Engineer: The target is nuclear transport factor 2A from land plants: MDPDAVAKAFVEHYYSTFDANRPGLVSLYQEGSMLTFEGQKIQGSQNIVAKLTGLPFQQCKHNITTVDCQPSGPAGGMLVFVSGNLQLAGEQHALKFSQMFHLISNQGNYYVFNDIFRLNYA

The starting minibinder is: GEYGVDYEEIKRLVDEVAEAVERGEEVSEEDKERLKEALRALMRAATEALRDLEASRAYNGLILRVLVLFYKLPGFSEEERERYYREYYEALQ

Modelled complex:
């Protein structure tokens, strides 16, 4: 299905880029984009990537367990909900996480408009 | 082209394959191989263009369109996609 294909392609691209080259994520966000990272709100592609590159770890691996998606209205937007495990280099126990992306389509190109990341402690 | 890619040529290829998929038509093995080559070139260009945000966003847009086609077309496995990412990031070293 087209929404499922878009969601899977996006998730693969996003986390592969995150795990290998976090600065490359800047091209997936826009100036109007917002990230809420563990409750901290950050706006703008440059600020968002600065937050992500400044996280206190260098190497990590996102292992995706589930991807759900739905269209987000008549304008071709997409909600993507991800759950999985984040393995930090040097840590024995992976961290469970959930992440929601609201992707907006502009002339066939998707970018992240909203992004909510949460570690699942309990 | 800029950053070693011909953006319009790749966009034309992606548009043609997307239209064929929309019509339910078979996509040739030659066009599938062209998509694989395009993905590799686009990933390299997007990395080289990190400080040129307009260019990197344009390349990222085509990357996502190619990956969507990979999920829709037979013959593109998860292992192949992971190989493209691995080769791309190894080339950056």
């Amino acid at each position: 299905m087209d929404p499922d294909a878009v969601a899977k392609a996006f998730v693969e691209h996003y986390y592969s880029t995150f795990d290998a080259n976090r600065p490359g994520l800047v091209s997936l966000y826009q100036e109007g984009s917002m990230l809420t990272f563990e409750g901290q709100k950050i706006q703008g592609s440059q600020n968002i990537v600065a937050k992500l590159t400044g996280l206190p770890f260098q190497q990590c691996k996102h292992n995706i367990t589930t991807v759900d998606c739905q269209p987000s209205g008549p304008a071709g937007g997409m909600l993507v909900f991800v759950s999985g495990n984040l393995q930090l280099a040097g840590e024995q126990h992976a961290l469970k996480f959930s992440q929601m992306f609201h992707l907006i389509s502009n002339q066939g190109n998707y970018y992240v408009f909203n992004d909510i990341f949460r570690l699942n402690y309990a | 082209g800029e950053y070693g890619v011909d953006y319009e040529e790749i966009k034309r290829l992606v548009d043609e394959v997307a239209e064929a998929v929309e019509r339910g038509e078979e996509v040739s093995e030659e066009d599938k191989e062209r998509l694989k080559e395009a993905l590799r070139a686009l990933m390299r260009a997007a990395t080289e263009a990190l400080r040129d945000l307009e260019a990197s966003r344009a390349y990222n847009g085509l990357i996502l369109r190619v990956l969507v086609l990979f999920y829709k077309l037979p013959g593109f496995s998860e292992e192949e996609r992971e190989r493209y990412y691995r080769e791309y990031y190894e080339a950056l070293q």

Analyst: All structures and effects on binding here are computed predictions, not measurements.

Engineer: If we swap in L62F+L64F for the first trial, does the binder hold on any differently?

Analyst: Yes, its predicted hold weakens. Binder Leu64 rests against target Ala9, Phe10 and Tyr110; Phe64 also reaches Val6, but may be too bulky for this hydrophobic patch. Binder position 62 only grazes target Asn109 either way. The starting design remains the incumbent.

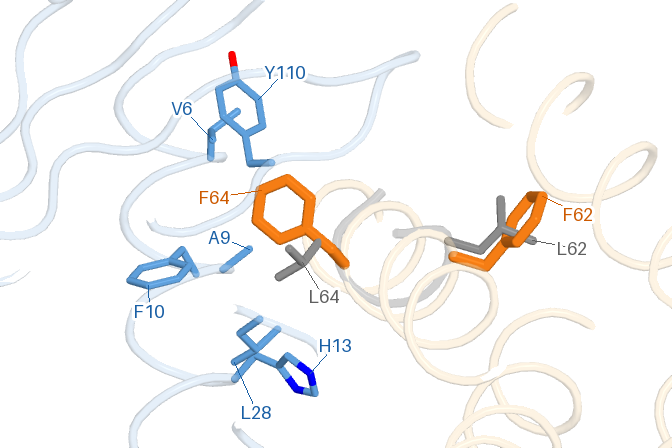
L62F+L64F, with old side chains gray, new ones orange, and target residues including Val6, Ala9, Phe10 and Tyr110 blue. Each close-up shows one of several predicted models, with close polar atoms joined by dashes; some don't hold up in repeat predictions, and the text doesn't count them.

Engineer: What happens to binding with N60Q+L64N?

Analyst: It likely drops sharply. Binder Asn60 hydrogen-bonds to target His13 and touches Leu28, but the variant has no reliable placement to compare. Putting polar asparagine on the hydrophobic patch under binder Leu64 is a plausible cause.

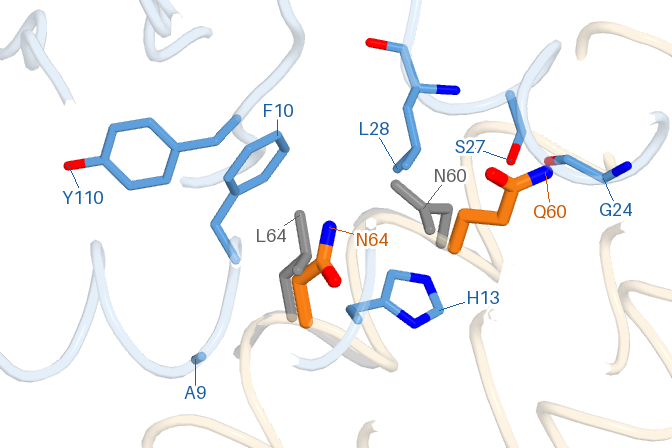
N60Q+L64N overlaid on the incumbent's pose, near target Ala9, Phe10, His13 and Leu28.

Engineer: If the binder carried N60H+E82R, would binding get stronger?

Analyst: No, predicted binding stays about the same. Binder His60 preserves the hydrogen bond to target His13 and the contact with Leu28, adding Ser27, so it seems a workable substitute. Binder position 82 loses only a faint touch on target Glu12. Neither mutation is kept.

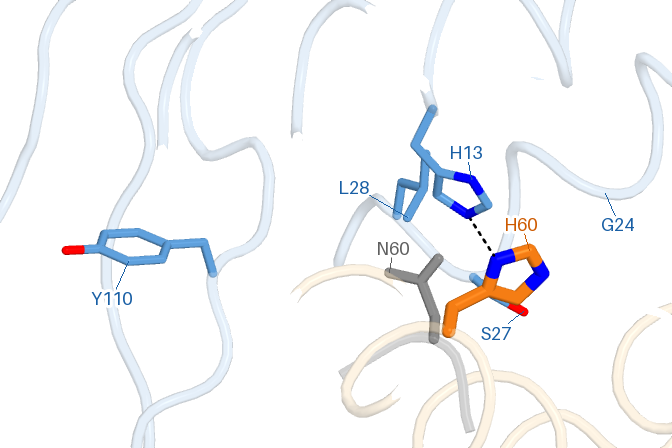
N60H beside target His13, Ser27 and Leu28.

Engineer: Is R57H+Y89L favourable or unfavourable for binding?

Analyst: Strongly unfavourable, as modelled. Binder His57 retains arginine's contact with target Ser27 and its hydrogen bond to the Tyr29 backbone, and gains Tyr111, but loses Gln30 and the bond to Ser45. Shorter reach may matter. Binder position 89 meets target Ala20 either way, though it could share the blame.

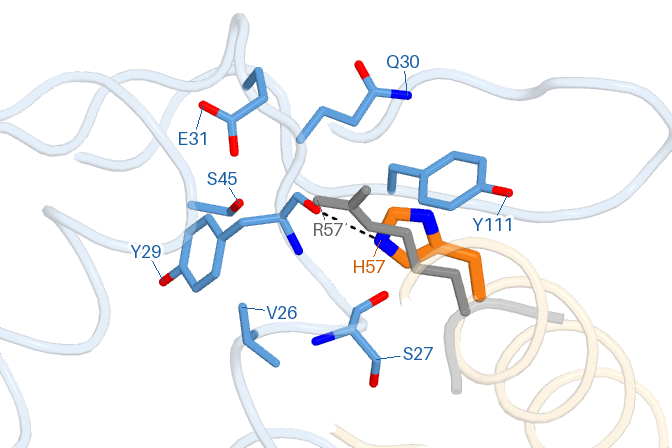
R57H among target Ser27, Tyr29, Gln30, Ser45 and Tyr111.

Engineer: Does swapping in I10L+L92A change the binder's hold?

Analyst: Yes, it is predicted to hold better, and this becomes the incumbent. Binder position 10, in helix 1, and position 92, in a loop, make no lasting target contact before or after, so contacts don't explain the gain.

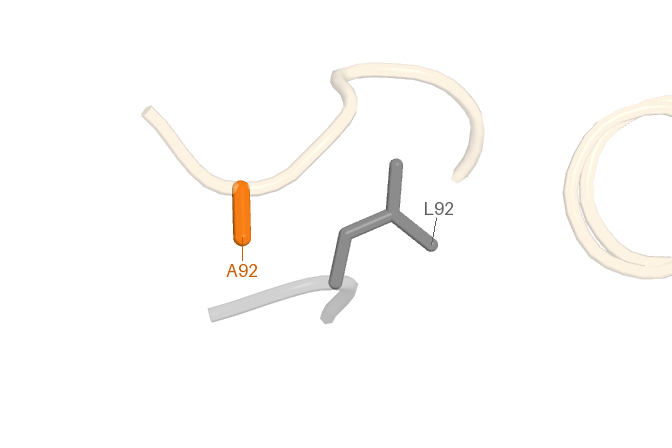
L92A, with the old binder overlaid on the new pose and no target residue close enough to draw.

Engineer: What does R57H+L67E do to binding?

Analyst: It likely falls steeply. In this incumbent, binder Arg57 forms a salt bridge with target Glu31 and bonds to the Tyr29 backbone; histidine loses both, bonding to the Ser27 backbone instead. Binder Leu67 covers target Ala9 and His13, whereas glutamate keeps only Ala9 and probably pays for burying a charge.

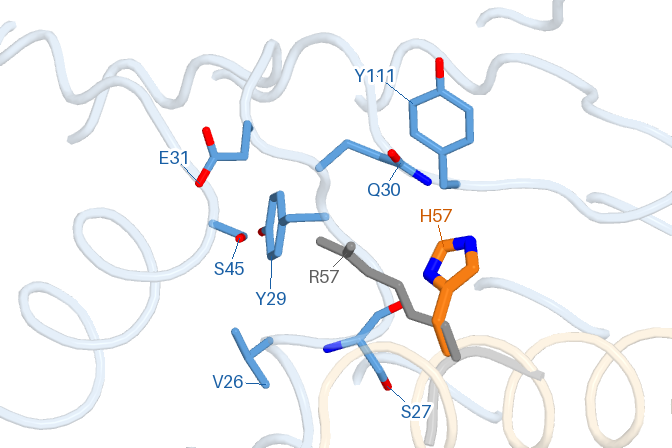
R57H near target Ser27, Tyr29 and Glu31.

Engineer: Would L64R+Y71K strengthen binding?

Analyst: No, it is expected to weaken greatly, and no dependable bound arrangement emerges. Binder Tyr71 lies along target Lys8 and Ala9 and hydrogen-bonds to Glu12. Replacing both that ring and binder Leu64 with flexible, charged side chains probably spoils helix 3's nonpolar face.

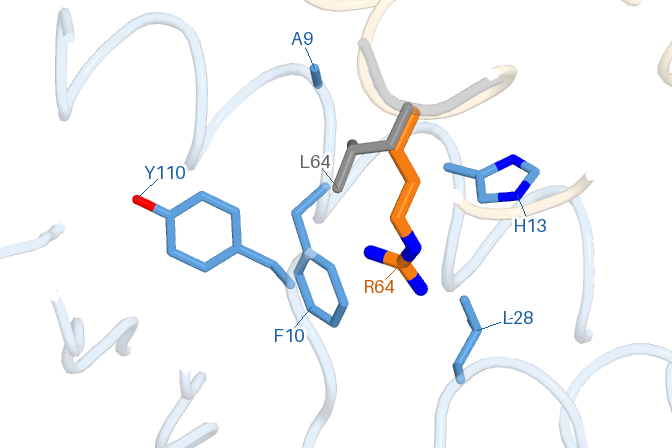
L64R superimposed on the incumbent's pose, by target Ala9, Phe10 and Tyr110.

Engineer: Is I63V+R81E favourable or unfavourable?

Analyst: Very unfavourable in the prediction. Binder Arg81, on helix 4, forms a salt bridge with target Glu12; glutamate removes it and presumably repels that acid. Binder Tyr71 also loses its hydrogen bond to the same residue. Binder position 63 still touches target His13.

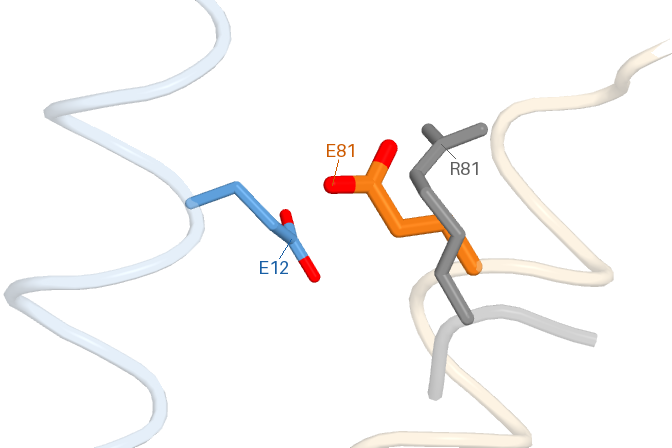
R81E opposite target Glu12.

Engineer: With K72Q+E78K, does the binder hold on differently?

Analyst: Yes, its modelled hold improves, and both mutations are carried forward. Binder Lys72 sits against target Ala5, while Gln72 only brushes Asp2 and Ala5. Binder Lys78 gains a faint touch on target Glu12, and binder Tyr71 now leans on that acid too. A friendlier charge environment there may help, though neither mutation is tested alone.

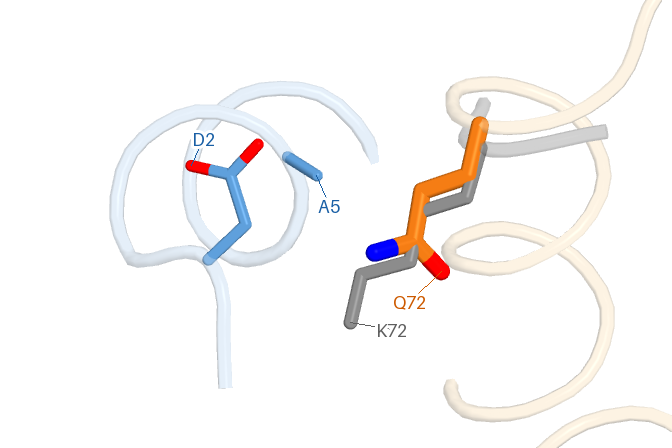
K72Q beside target Asp2 and Ala5.

Engineer: What happens to binding with I63L+A92K?

Analyst: It likely goes down. Binder position 63 keeps its contact with target His13, position 92 loses a marginal one with target Asn21, and binder Leu50 gains target Gly24. These small shifts offer no clear explanation.

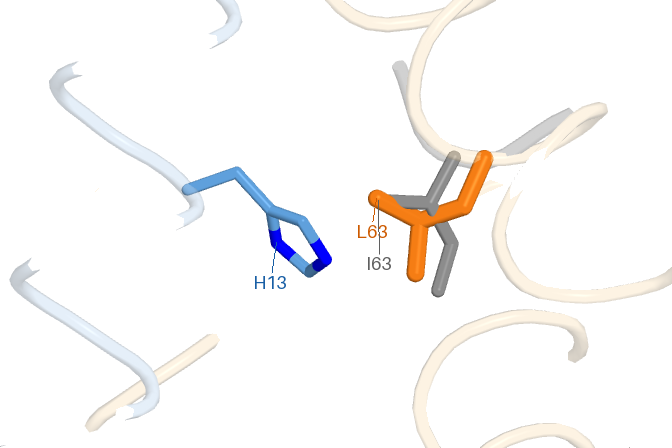
I63L next to target His13.

Engineer: If the binder carried L64F+Y71H, would it bind more strongly?

Analyst: No, predicted binding weakens instead. Binder Phe64 again adds target Val6. Binder His71 keeps the hydrogen bond to target Glu12 and contacts with Ala5, Lys8 and Ala9, but no longer lies against Glu12. The smaller ring at 71 or crowding at 64 could be responsible.

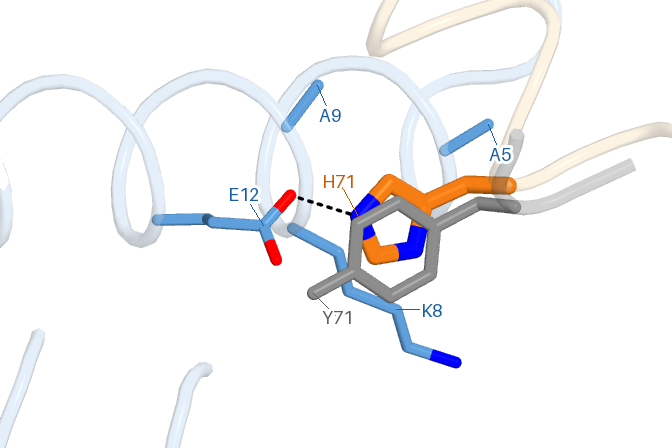
Y71H along target Ala5, Lys8, Ala9 and Glu12.

Engineer: Is R57Y+L64Y favourable or unfavourable?

Analyst: Heavily unfavourable, as computed, with the binder's placement too uncertain to read contacts. Tyrosine may be too rigid to copy binder Arg57's reach to the target Tyr29 backbone, and too large or polar to replace binder Leu64.

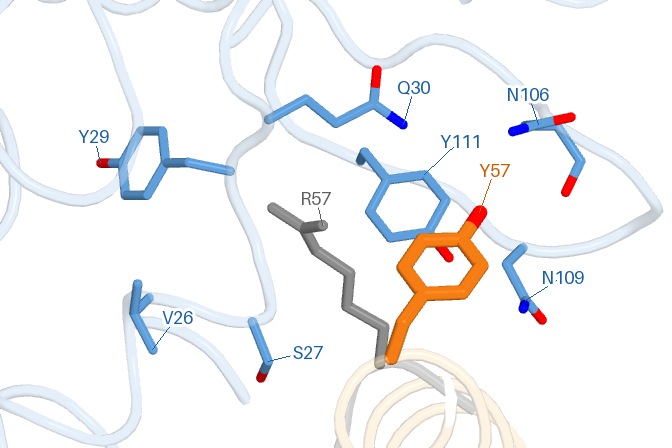
R57Y overlaid on the incumbent's pose, near target Ser27, Tyr29 and Gln30.

Engineer: If we swap in G61S+L67K, does the hold change?

Analyst: Yes, it is predicted to loosen greatly. Binder Ser61 gains a hydrogen bond to target Asn109, and binder Lys67 one to target His13. But leucine's nonpolar contacts with target Ala9 and His13 disappear, and binder Arg81 fits less closely against target Glu12. The new bonds apparently cannot compensate.

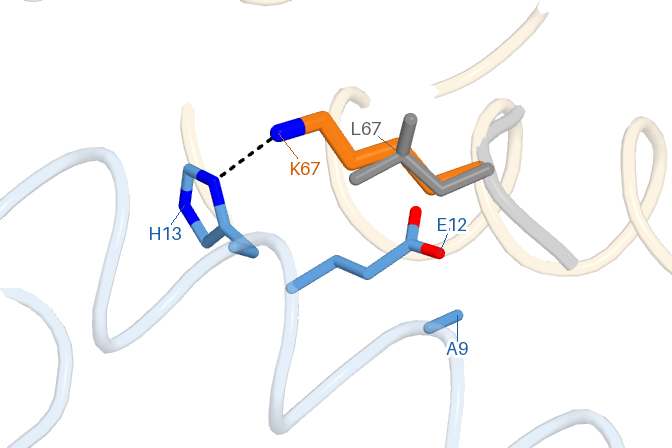
L67K by target Ala9, Glu12 and His13.

Engineer: How does binding respond to S56N+G61T?

Analyst: It likely declines. Two glancing contacts become firmer: binder Asn56 hydrogen-bonds to target Ser27, and binder Thr61 settles against target Asn109. Binder Leu53 also gains target Ser27, so the contacts don't account for the loss.

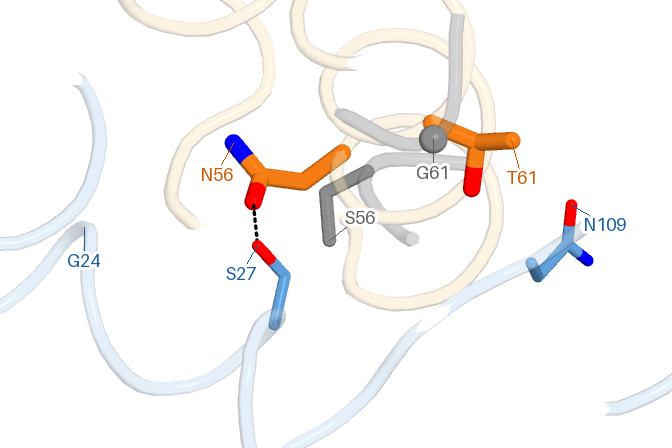
S56N+G61T with target Gly24, Ser27 and Asn109.

Engineer: Would E48A+F76Y make binding stronger?

Analyst: No, it is expected to weaken. Binder position 48, in helix 2, and position 76, in a loop, have no persistent target contact in either form, so any cause is probably indirect.

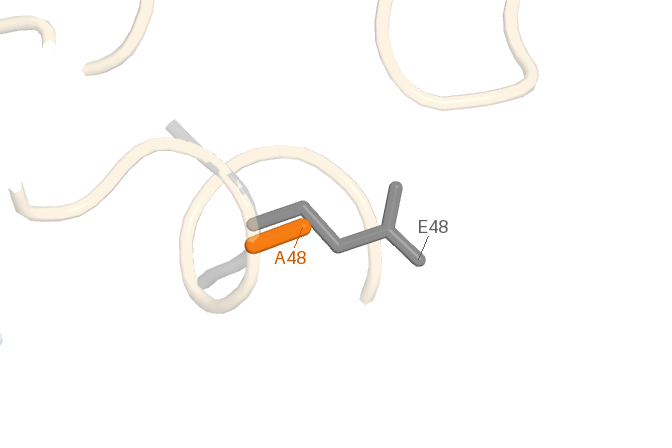
E48A, with no target residue near enough to show.

Engineer: Is T47V+F70M favourable or unfavourable?

Analyst: Favourable in the prediction, making this the incumbent. Binder position 47, in helix 2, only skims target Asn21 before and after, and position 70, in helix 3, has no consistent target partner. Contacts leave the gain unexplained; the binder's own helices may fit together differently.

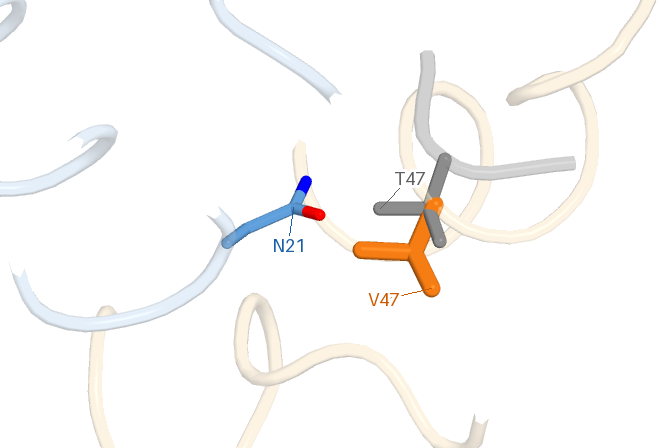
T47V near target Asn21.

Engineer: Does R57A+L67V alter the binder's hold?

Analyst: Yes, the modelled hold weakens. Binder Ala57 loses the hydrogen bond to the target Tyr29 backbone and scarcely reaches Ser27. Binder Val67 keeps target Ala9 but loses His13. Both side chains seem too short, and the incumbent stands.

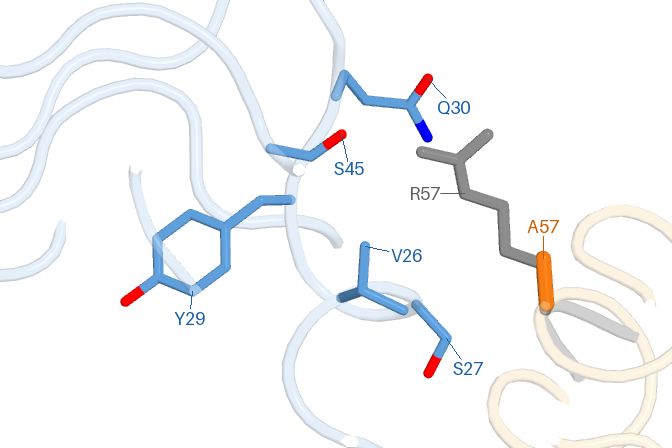
R57A beside target Ser27 and Tyr29.

Engineer: Which design is best overall?

Analyst: The one carrying I10L+T47V+F70M+K72Q+E78K+L92A, predicted to bind far better than the start: GEYGVDYEELKRLVDEVAEAVERGEEVSEEDKERLKEALRALMRAAVEALRDLEASRAYNGLILRVLVLMYQLPGFSKEERERYYREYYEAAQ

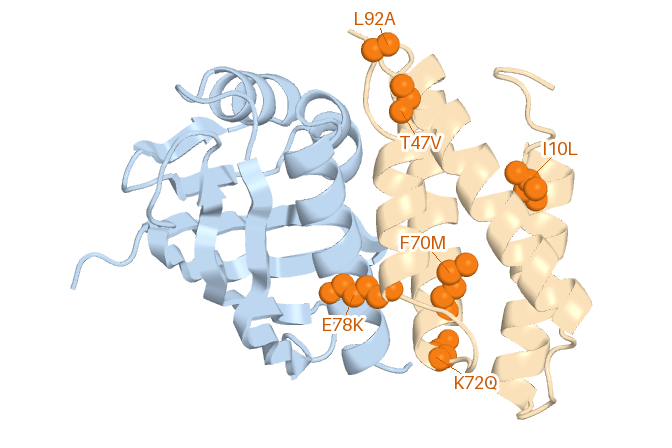
The final complex, with target pale blue, binder pale orange, and side chains that differ from the start as orange spheres.

Engineer: What does this target want from a binder?

Analyst: The predictions favour an aliphatic centre on binder helix 3: Leu64 against target Ala9 and Phe10, and binder Leu67 against target Ala9 and His13, flanked by binder Ile63 and Val68.

Around it, they favour well-placed polar partners. Binder Arg57 reaches the target Tyr29 backbone. Binder Asn60, where histidine also seems tolerated, bonds to target His13, as does binder Tyr85. Binder Tyr71 and positively charged Arg81 engage target Glu12, while binder Tyr89 bonds to target Thr17.

The predicted gains come from mutations at or beyond the interface's edge that leave these residues in place. Paired mutations make individual blame uncertain, but the predictions argue against aromatic or polar residues at binder position 64, charge at 64 or 67, shorter side chains at 57 or 67, and an acid facing target Glu12.